A helix-borne glutamate, accompanied by a long, glycine-rich loop, stands out on the surface of the target, an endolysin. Enzymes of this kind are used by bacteriophages to cut the bacterial cell wall.

Target sequence: MSKTTSNAGLNLIKGFEGKRLNAYDDGVGVWTIGFGTIKYPNGVRVKKGDTCTEQQAETYLKNDLTKFEVAINKLVKVPLTQNQFDALASFTYNLGETNLANSTLLKKLNKSDYQGAADQFLVWNKAGGKVMKGLVRRREAERALFLKK

Starting design, a 93-residue minibinder: QLREIRATLKRKFDVAKEAILEDVEDEERRREIEALFEEAEALIPALNPAELRAMNEAFSAPSYDGEYGRVVRRELLERLKELLRKVKPRLEQ

Backbone model:
Amino acid sequence: MSKTTSNAGLNLIKGFEGKRLNAYDDGVGVWTIGFGTIKYPNGVRVKKGDTCTEQQAETYLKNDLTKFEVAINKLVKVPLTQNQFDALASFTYNLGETNLANSTLLKKLNKSDYQGAADQFLVWNKAGGKVMKGLVRRREAERALFLKK
Amino acid sequence: QLREIRATLKRKFDVAKEAILEDVEDEERRREIEALFEEAEALIPALNPAELRAMNEAFSAPSYDGEYGRVVRRELLERLKELLRKVKPRLEQ
């Protein structure tokens, strides 16, 4: 049975993504709102001047997660607990399905090496060749959730 | 070989540029990004080996997807601006 992200996963993502109720430029020219939404559930792109409520931001996040949830359910060939699924959802939301698909994490996971997969979260801590403290903290939190009973 | 390293970096610049532009709709912003990459590409022949290795490492992301990819894309644009600031005056002397 396919899983979806539980409140534990949602809270993890929300804690690291931050919440913005007014659209903002992400620094490279992509208008963004809520917890990192760039397209609304109807497919329309976020534009300058857009606003949303807290409830809308959460709705947009749940919608945004759908494709990553599908990707996880498709790519992972071994049983997952809800905590493991939630950790992967946070990871994949942040890094994208292509990075998950090509990861050593996924390769180890699909060989039932759960501990090895857990440790592979930690290697995804760089942007532009630089270790980023925010990514280190996020990867540690995701690994902790993945290993949680 | 330095020639191969420069060619590899150029290909990496092209990949990064296309990924960064994928979600940028504003034409003025698109032109700014394109111009930045064009200027940076023109500097590749003037980069010393340490600079070449640093830029190749920086542009080694396996994918630019997701929110992490947006962070990487932003960092890479800043790295290009810094490269231009440091190298361009060296060539103008």

All structures and binding effects here were computed, and would need experiments to confirm them. Each mutant was made from the best design so far, the template. The first template was the starting design, which could not be reliably placed on the target.

## Mutant 1: R74S + R79Y

These substitutions removed two arginines from the binder's fourth helix, neither with a definable target contact. The mutant underperformed in silico and was set aside. Its position was equally uncertain, leaving no contacts to explain the result.

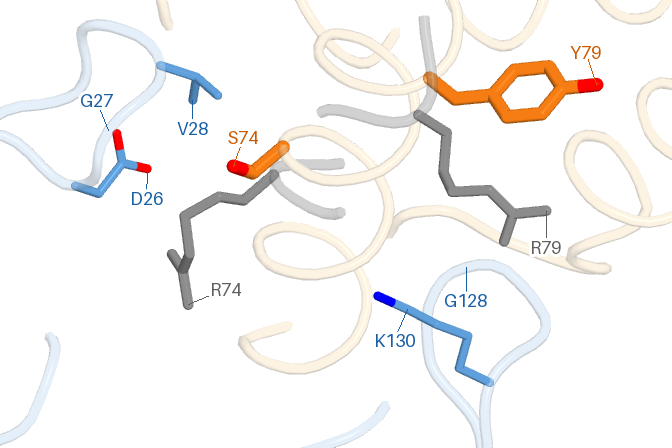
R74S + R79Y near target D26, G27, V28, G128 and K130, with old side chains gray, new ones orange and target residues blue. The close-ups each come from a single predicted structure, whose polar contacts are dashed; some don't hold up in repeat predictions, and the text doesn't count them.

## Mutant 2: D65E + E67R

Binder D65 lay in the loop before helix 4 and E67 near that helix's start, both without assignable partners. The pair came out far ahead in the prediction and became the template.

An interface now emerged. R67 lay against target E17, G36 and Y93, forming a salt bridge with E17 and a hydrogen bond to the G36 backbone, while its main chain bonded to that of N94. E65 hydrogen-bonded to target T98, including its backbone, despite the like charge of nearby E97. Reversing the charge facing E17 plausibly mattered, though neither substitution was tested alone.

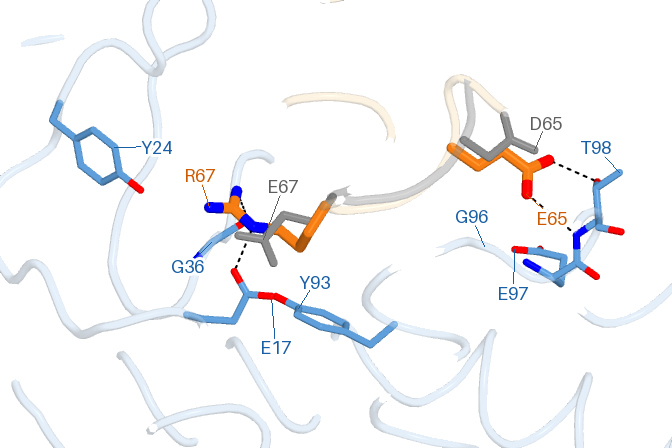
D65E + E67R among target E17, G36, Y93, E97 and T98.

## Mutant 3: V24I + R70E

The binder's loop residue V24 rested on target G29, and R70, in helix 4, hydrogen-bonded to the backbone of target G36. This combination underperformed the template in silico.

I24 kept the G29 contact, but E70 lost the hydrogen bond and sat against target D26, probably an unfavorable meeting of two acids. Elsewhere, binder S63 reached target T98, and binder R29 left target V28.

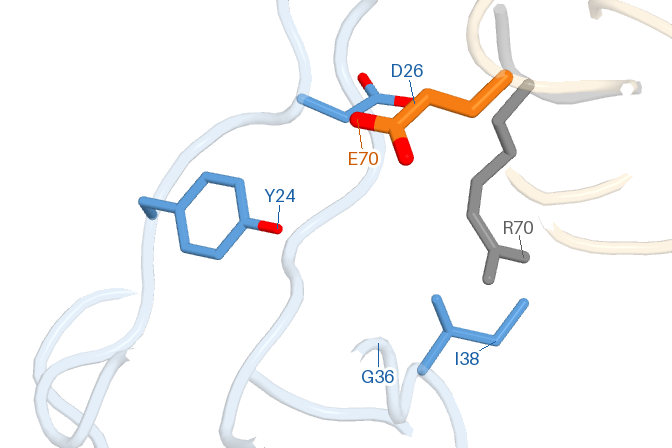
R70E near target Y24, D26, G36 and I38.

## Mutant 4: A46Y + L80A

Neither A46, in the binder's second helix, nor L80, in its fourth, touched the target consistently. In the prediction the mutant came out far ahead, and both substitutions were carried forward.

The new side chains also stayed clear of the interface, but other contacts shifted. Binder I20 and R74 met target V28 and G27, respectively. Binder R29 stopped resting on V28, and binder Y68 lost its packing against target N94 and its hydrogen bond to the K126 backbone. The helices may have settled differently, but the contacts offered no direct explanation.

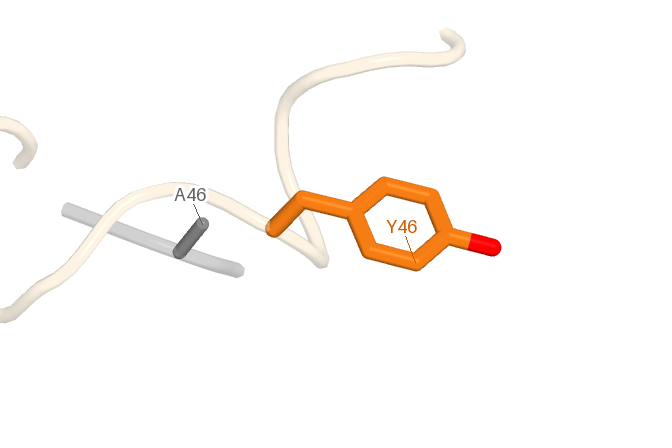
A46Y, with no target residue close enough to be drawn.

## Mutant 5: D23Y + L77W

In the template, the binder's loop residue D23 nestled against target V30, I38 and R45, forming a salt bridge with R45, while L77, in helix 4, leaned on target V28. The mutant underperformed heavily in silico.

It could no longer be docked with confidence. Tyrosine cannot supply the charge that paired with R45, and tryptophan may have been too bulky beside V28; either could have contributed.

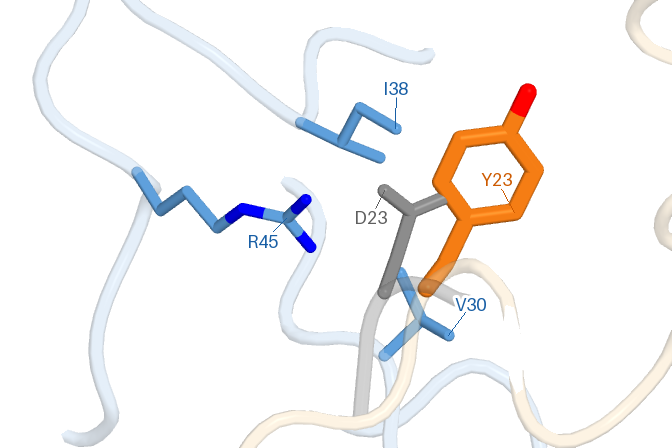
D23Y beside target V30, I38 and R45.

## Mutant 6: I33V + E65L

Binder I33, in helix 2, only grazed target V28. E65 lay against target E97 and T98, with hydrogen bonds to both backbones and to the T98 side chain. The prediction put this mutant far behind.

No dependable binding mode remained. Leucine has no side-chain hydrogen-bond acceptor, a likelier cause than the loss of one methyl group at 33, although the two were not separated.

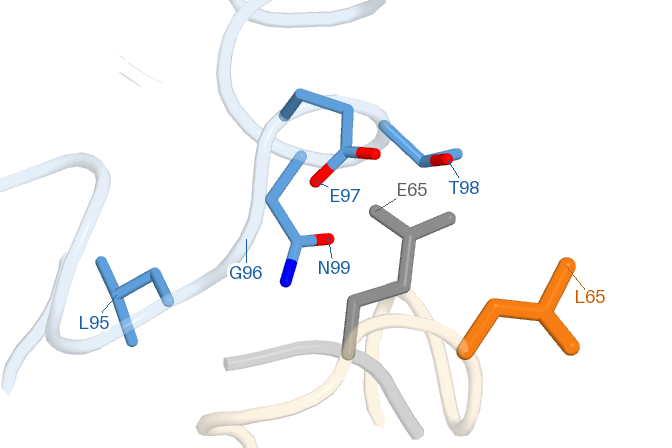
E65L beside target G96, E97, T98 and N99.

## Mutant 7: D23Y + R70Q

This pair removed two of the template's salt bridges, binder D23 with target R45 and binder R70 with target D26. It underperformed by a wide margin in silico.

Y23 still lay against V30 and I38, with a backbone hydrogen bond to R45, while Q70 merely brushed D26, G36 and I38. Binder Y68 regained its N94 and K126 contacts, but I20 left V28 and E65 lost part of its hold. Neutral side chains apparently made poor replacements for the charge pairs.

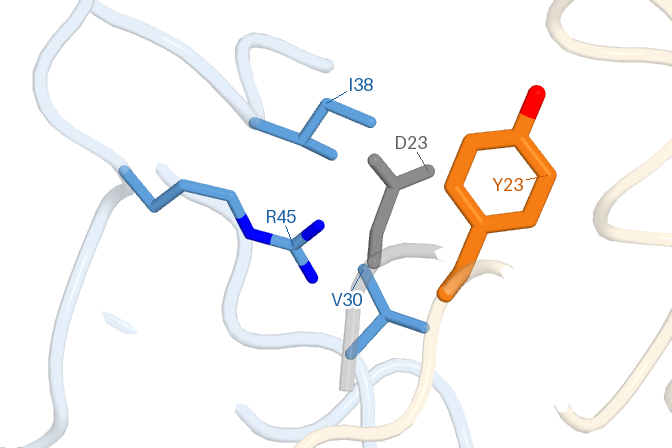
D23Y against target V30, I38 and R45.

## Mutant 8: R70Q + V72L

Both substitutions fell in helix 4, where R70 paired with target D26 and V72 had no regular partner. The mutant came out well behind in the prediction.

Q70 only skimmed target G36 and I38, and L72 made similarly faint contact with A127 and G128. Binder V24 settled on target G29 and Y68 recovered its earlier contacts. With D23 intact this time, the lost bridge to D26 was the most evident suspect.

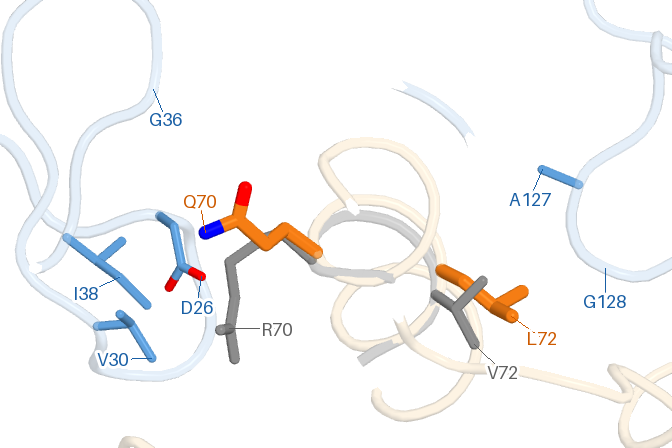
R70Q + V72L near target D26, G36, I38, A127 and G128.

## Mutant 9: D23Y + Y68G

Binder D23 was the partner of target R45. Y68, early in helix 4, rested on target L95 and A127 and shared a main-chain hydrogen bond with N94. In silico, the mutant greatly underperformed the template.

Y23 touched V30 and I38 but not R45, and G68 hardly engaged Y93, N94 or L95. Binder R70 now bridged to target E17, against which R67 no longer packed. Glycine removes the ring and tends to loosen helices, so it probably compounded the loss of the aspartate.

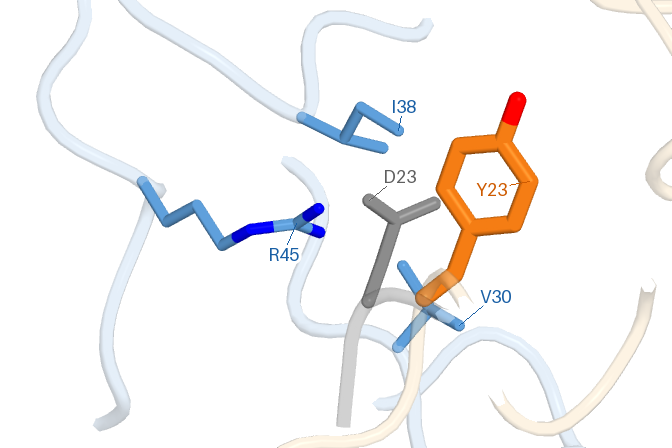
D23Y alongside target V30, I38 and R45.

## Mutant 10: D23Y + P89A

Here the substitution of D23, which contacted target V30, I38 and R45, was joined by one at P89, late in helix 4 and off the interface. The result was far behind the template in the prediction.

The binder's placement became unreliable. Since P89 had no lasting target contact, this pointed more directly at D23, though an effect on the binder's fold remained possible.

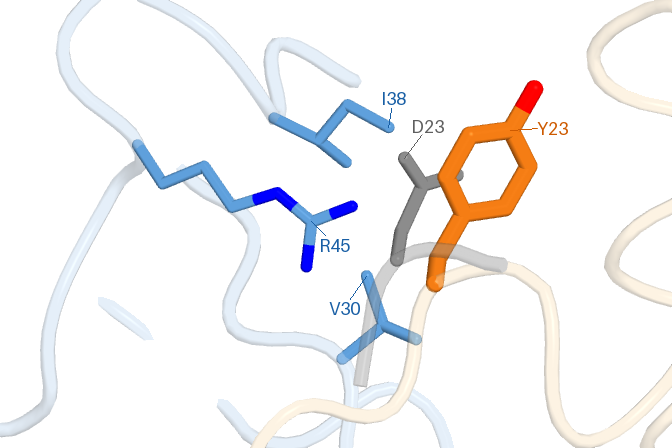
D23Y with target V30, I38 and R45.

## Mutant 11: D23M + R70F

Hydrophobic side chains replaced binder D23 and R70, the partners of target R45 and D26. The mutant underperformed severely in silico.

M23 made only a backbone hydrogen bond to R45, and F70 lay against target V30 and I38. Binder S63 bonded to target N99 and Y68 reached K126 and L135, while I20 left V28. Covering the small V30 and I38 patch seemingly could not repay two lost salt bridges.

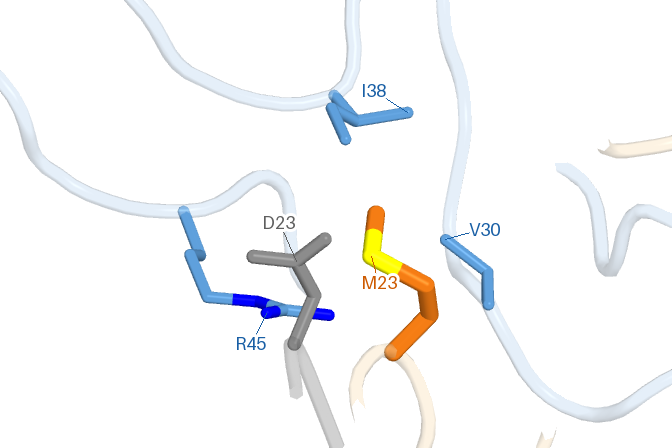
D23M near target V30, I38 and R45.

## Mutant 12: R74N + E75K

Midway along helix 4, R74 lay across target G27, whereas E75 had no persistent contact. This mutant came out a long way behind in the prediction.

N74 hydrogen-bonded to the backbone of target D26, K75 touched M132, and binder Y68 again bonded to the K126 backbone. These contacts did not readily explain the decline. Arginine's long side chain may have covered G27 better, or the charge reversal at 75 may have been costly.

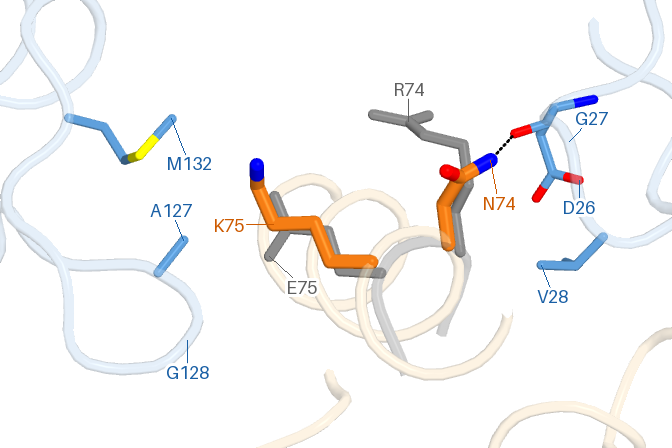
R74N + E75K near target D26, G27, V28 and M132.

## Mutant 13: E25F + S63I

Both positions lay in binder loops. E25 formed a second salt bridge with target R45, and S63 lightly touched target L95 and N99. The pair markedly underperformed in silico.

F25 stayed against R45 without the charge pairing, and I63 only brushed N99. Binder D23 lost its contact with I38, and E65 its bond to the E97 backbone, although Y68 gained contacts with N94 and K126. R45 probably preferred two acidic partners to one.

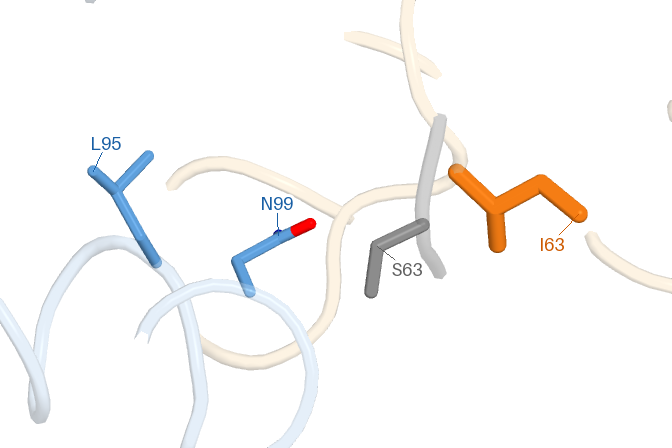
S63I near target L95 and N99.

## Mutant 14: R67K + E75W

Binder R67 sat against target E17, G36 and Y93, with a salt bridge to E17 and main-chain bonds to Y93 and N94. E75 had no stable partner. The mutant came out behind in the prediction, though less steeply than the preceding one.

K67 kept the packing and main-chain bonds and hydrogen-bonded to the G36 backbone, but made no salt bridge. W75 settled on target A127 and M132. Arginine's broad guanidinium group may have reached E17 better than lysine's amine, though the tryptophan could have shared responsibility.

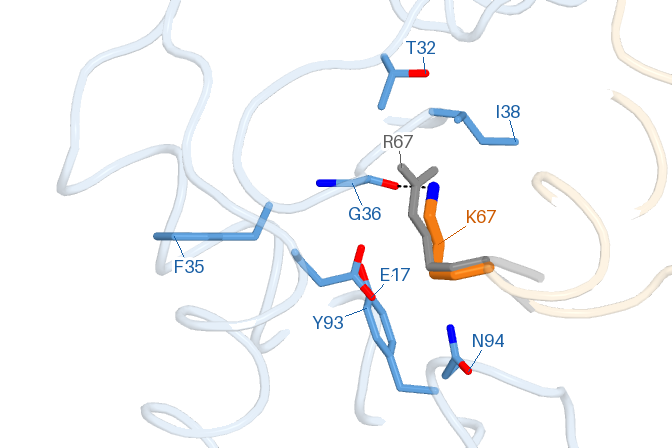
R67K among target E17, F35, G36, Y93 and N94.

## Mutant 15: V24E + R29V

Binder V24 made glancing contact with target V28, G29 and V30, and R29, in helix 2, hydrogen-bonded to the backbone of target G27. In silico this mutant underperformed by a large margin.

No trustworthy complex emerged. Valine could not donate the arginine's side-chain hydrogen bond, and glutamate may have been ill suited to that nonpolar stretch of the target loop.

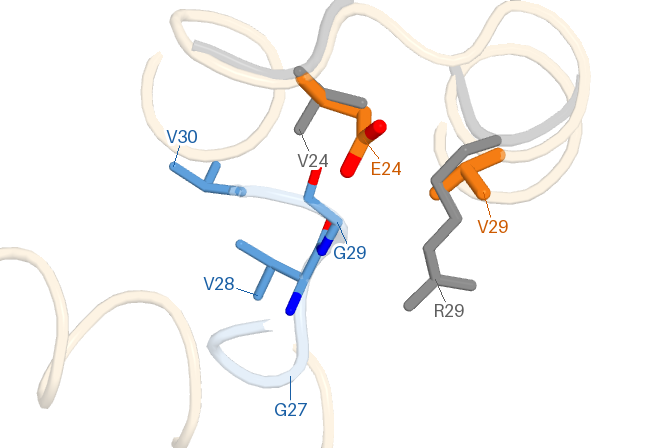
V24E + R29V laid onto the template's pose, near target G27, V28, G29 and V30.

## Mutant 16: D23S + Y68F

These substitutions shortened and neutralized binder D23, the partner of target R45, and removed the hydroxyl from Y68, which rested on target L95 and A127. The mutant came out far behind in the prediction.

Its orientation on the target was unresolved. Phenylalanine preserves the ring, so suspicion again fell on the missing aspartate, without excluding a role for the hydroxyl.

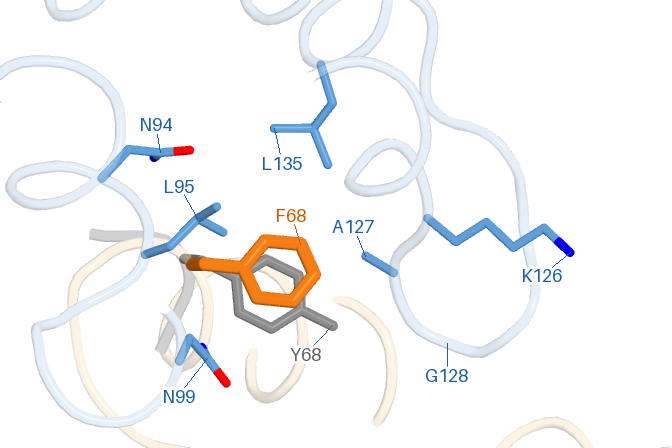
Y68F near target N94, L95, K126 and A127.

## What the target favors

The best design was mutant 4, carrying A46Y + D65E + E67R + L80A. It far outperformed the start in silico, with a confidently predicted interface.

Final sequence: QLREIRATLKRKFDVAKEAILEDVEDEERRREIEALFEEAEALIPYLNPAELRAMNEAFSAPSYEGRYGRVVRRELLERAKELLRKVKPRLEQ

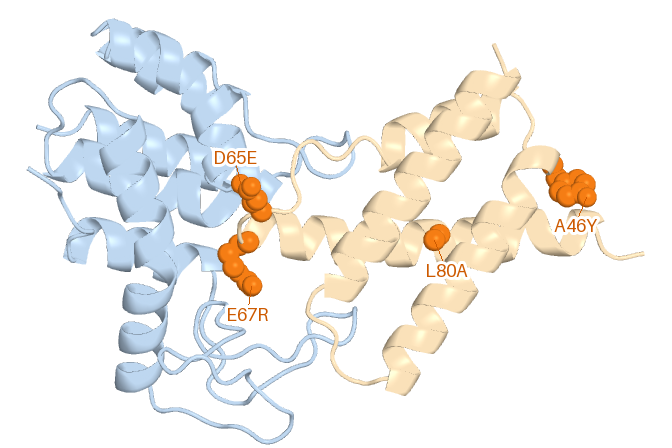
The final complex, with the target pale blue, the binder pale orange and side chains that differ from the start as orange spheres.

The predictions favored matched charges at three places: binder R67 against target E17, R70 against D26, and D23 and E25 together against R45. They also favored glutamate at binder 65, hydrogen-bonding around target T98, and tyrosine at 68, resting on L95 and A127. Along the target's glycine-rich loop, binder I20 and L77 supplied aliphatic contacts to V28, while R29 and R74 engaged G27. Away from the interface, Y46 and A80 were favored as a pair.

The predictions argued against an acid facing D26, neutral replacements for the salt-bridging residues, and leucine at 65. Every mutant lacking D23 fell far behind, whether the replacement was aromatic, flexible or small, and new hydrophobic contacts never made up for a lost charge pair. Because substitutions always came in twos, these preferences remain inferences, best supported where they recurred, at binder positions 23 and 70.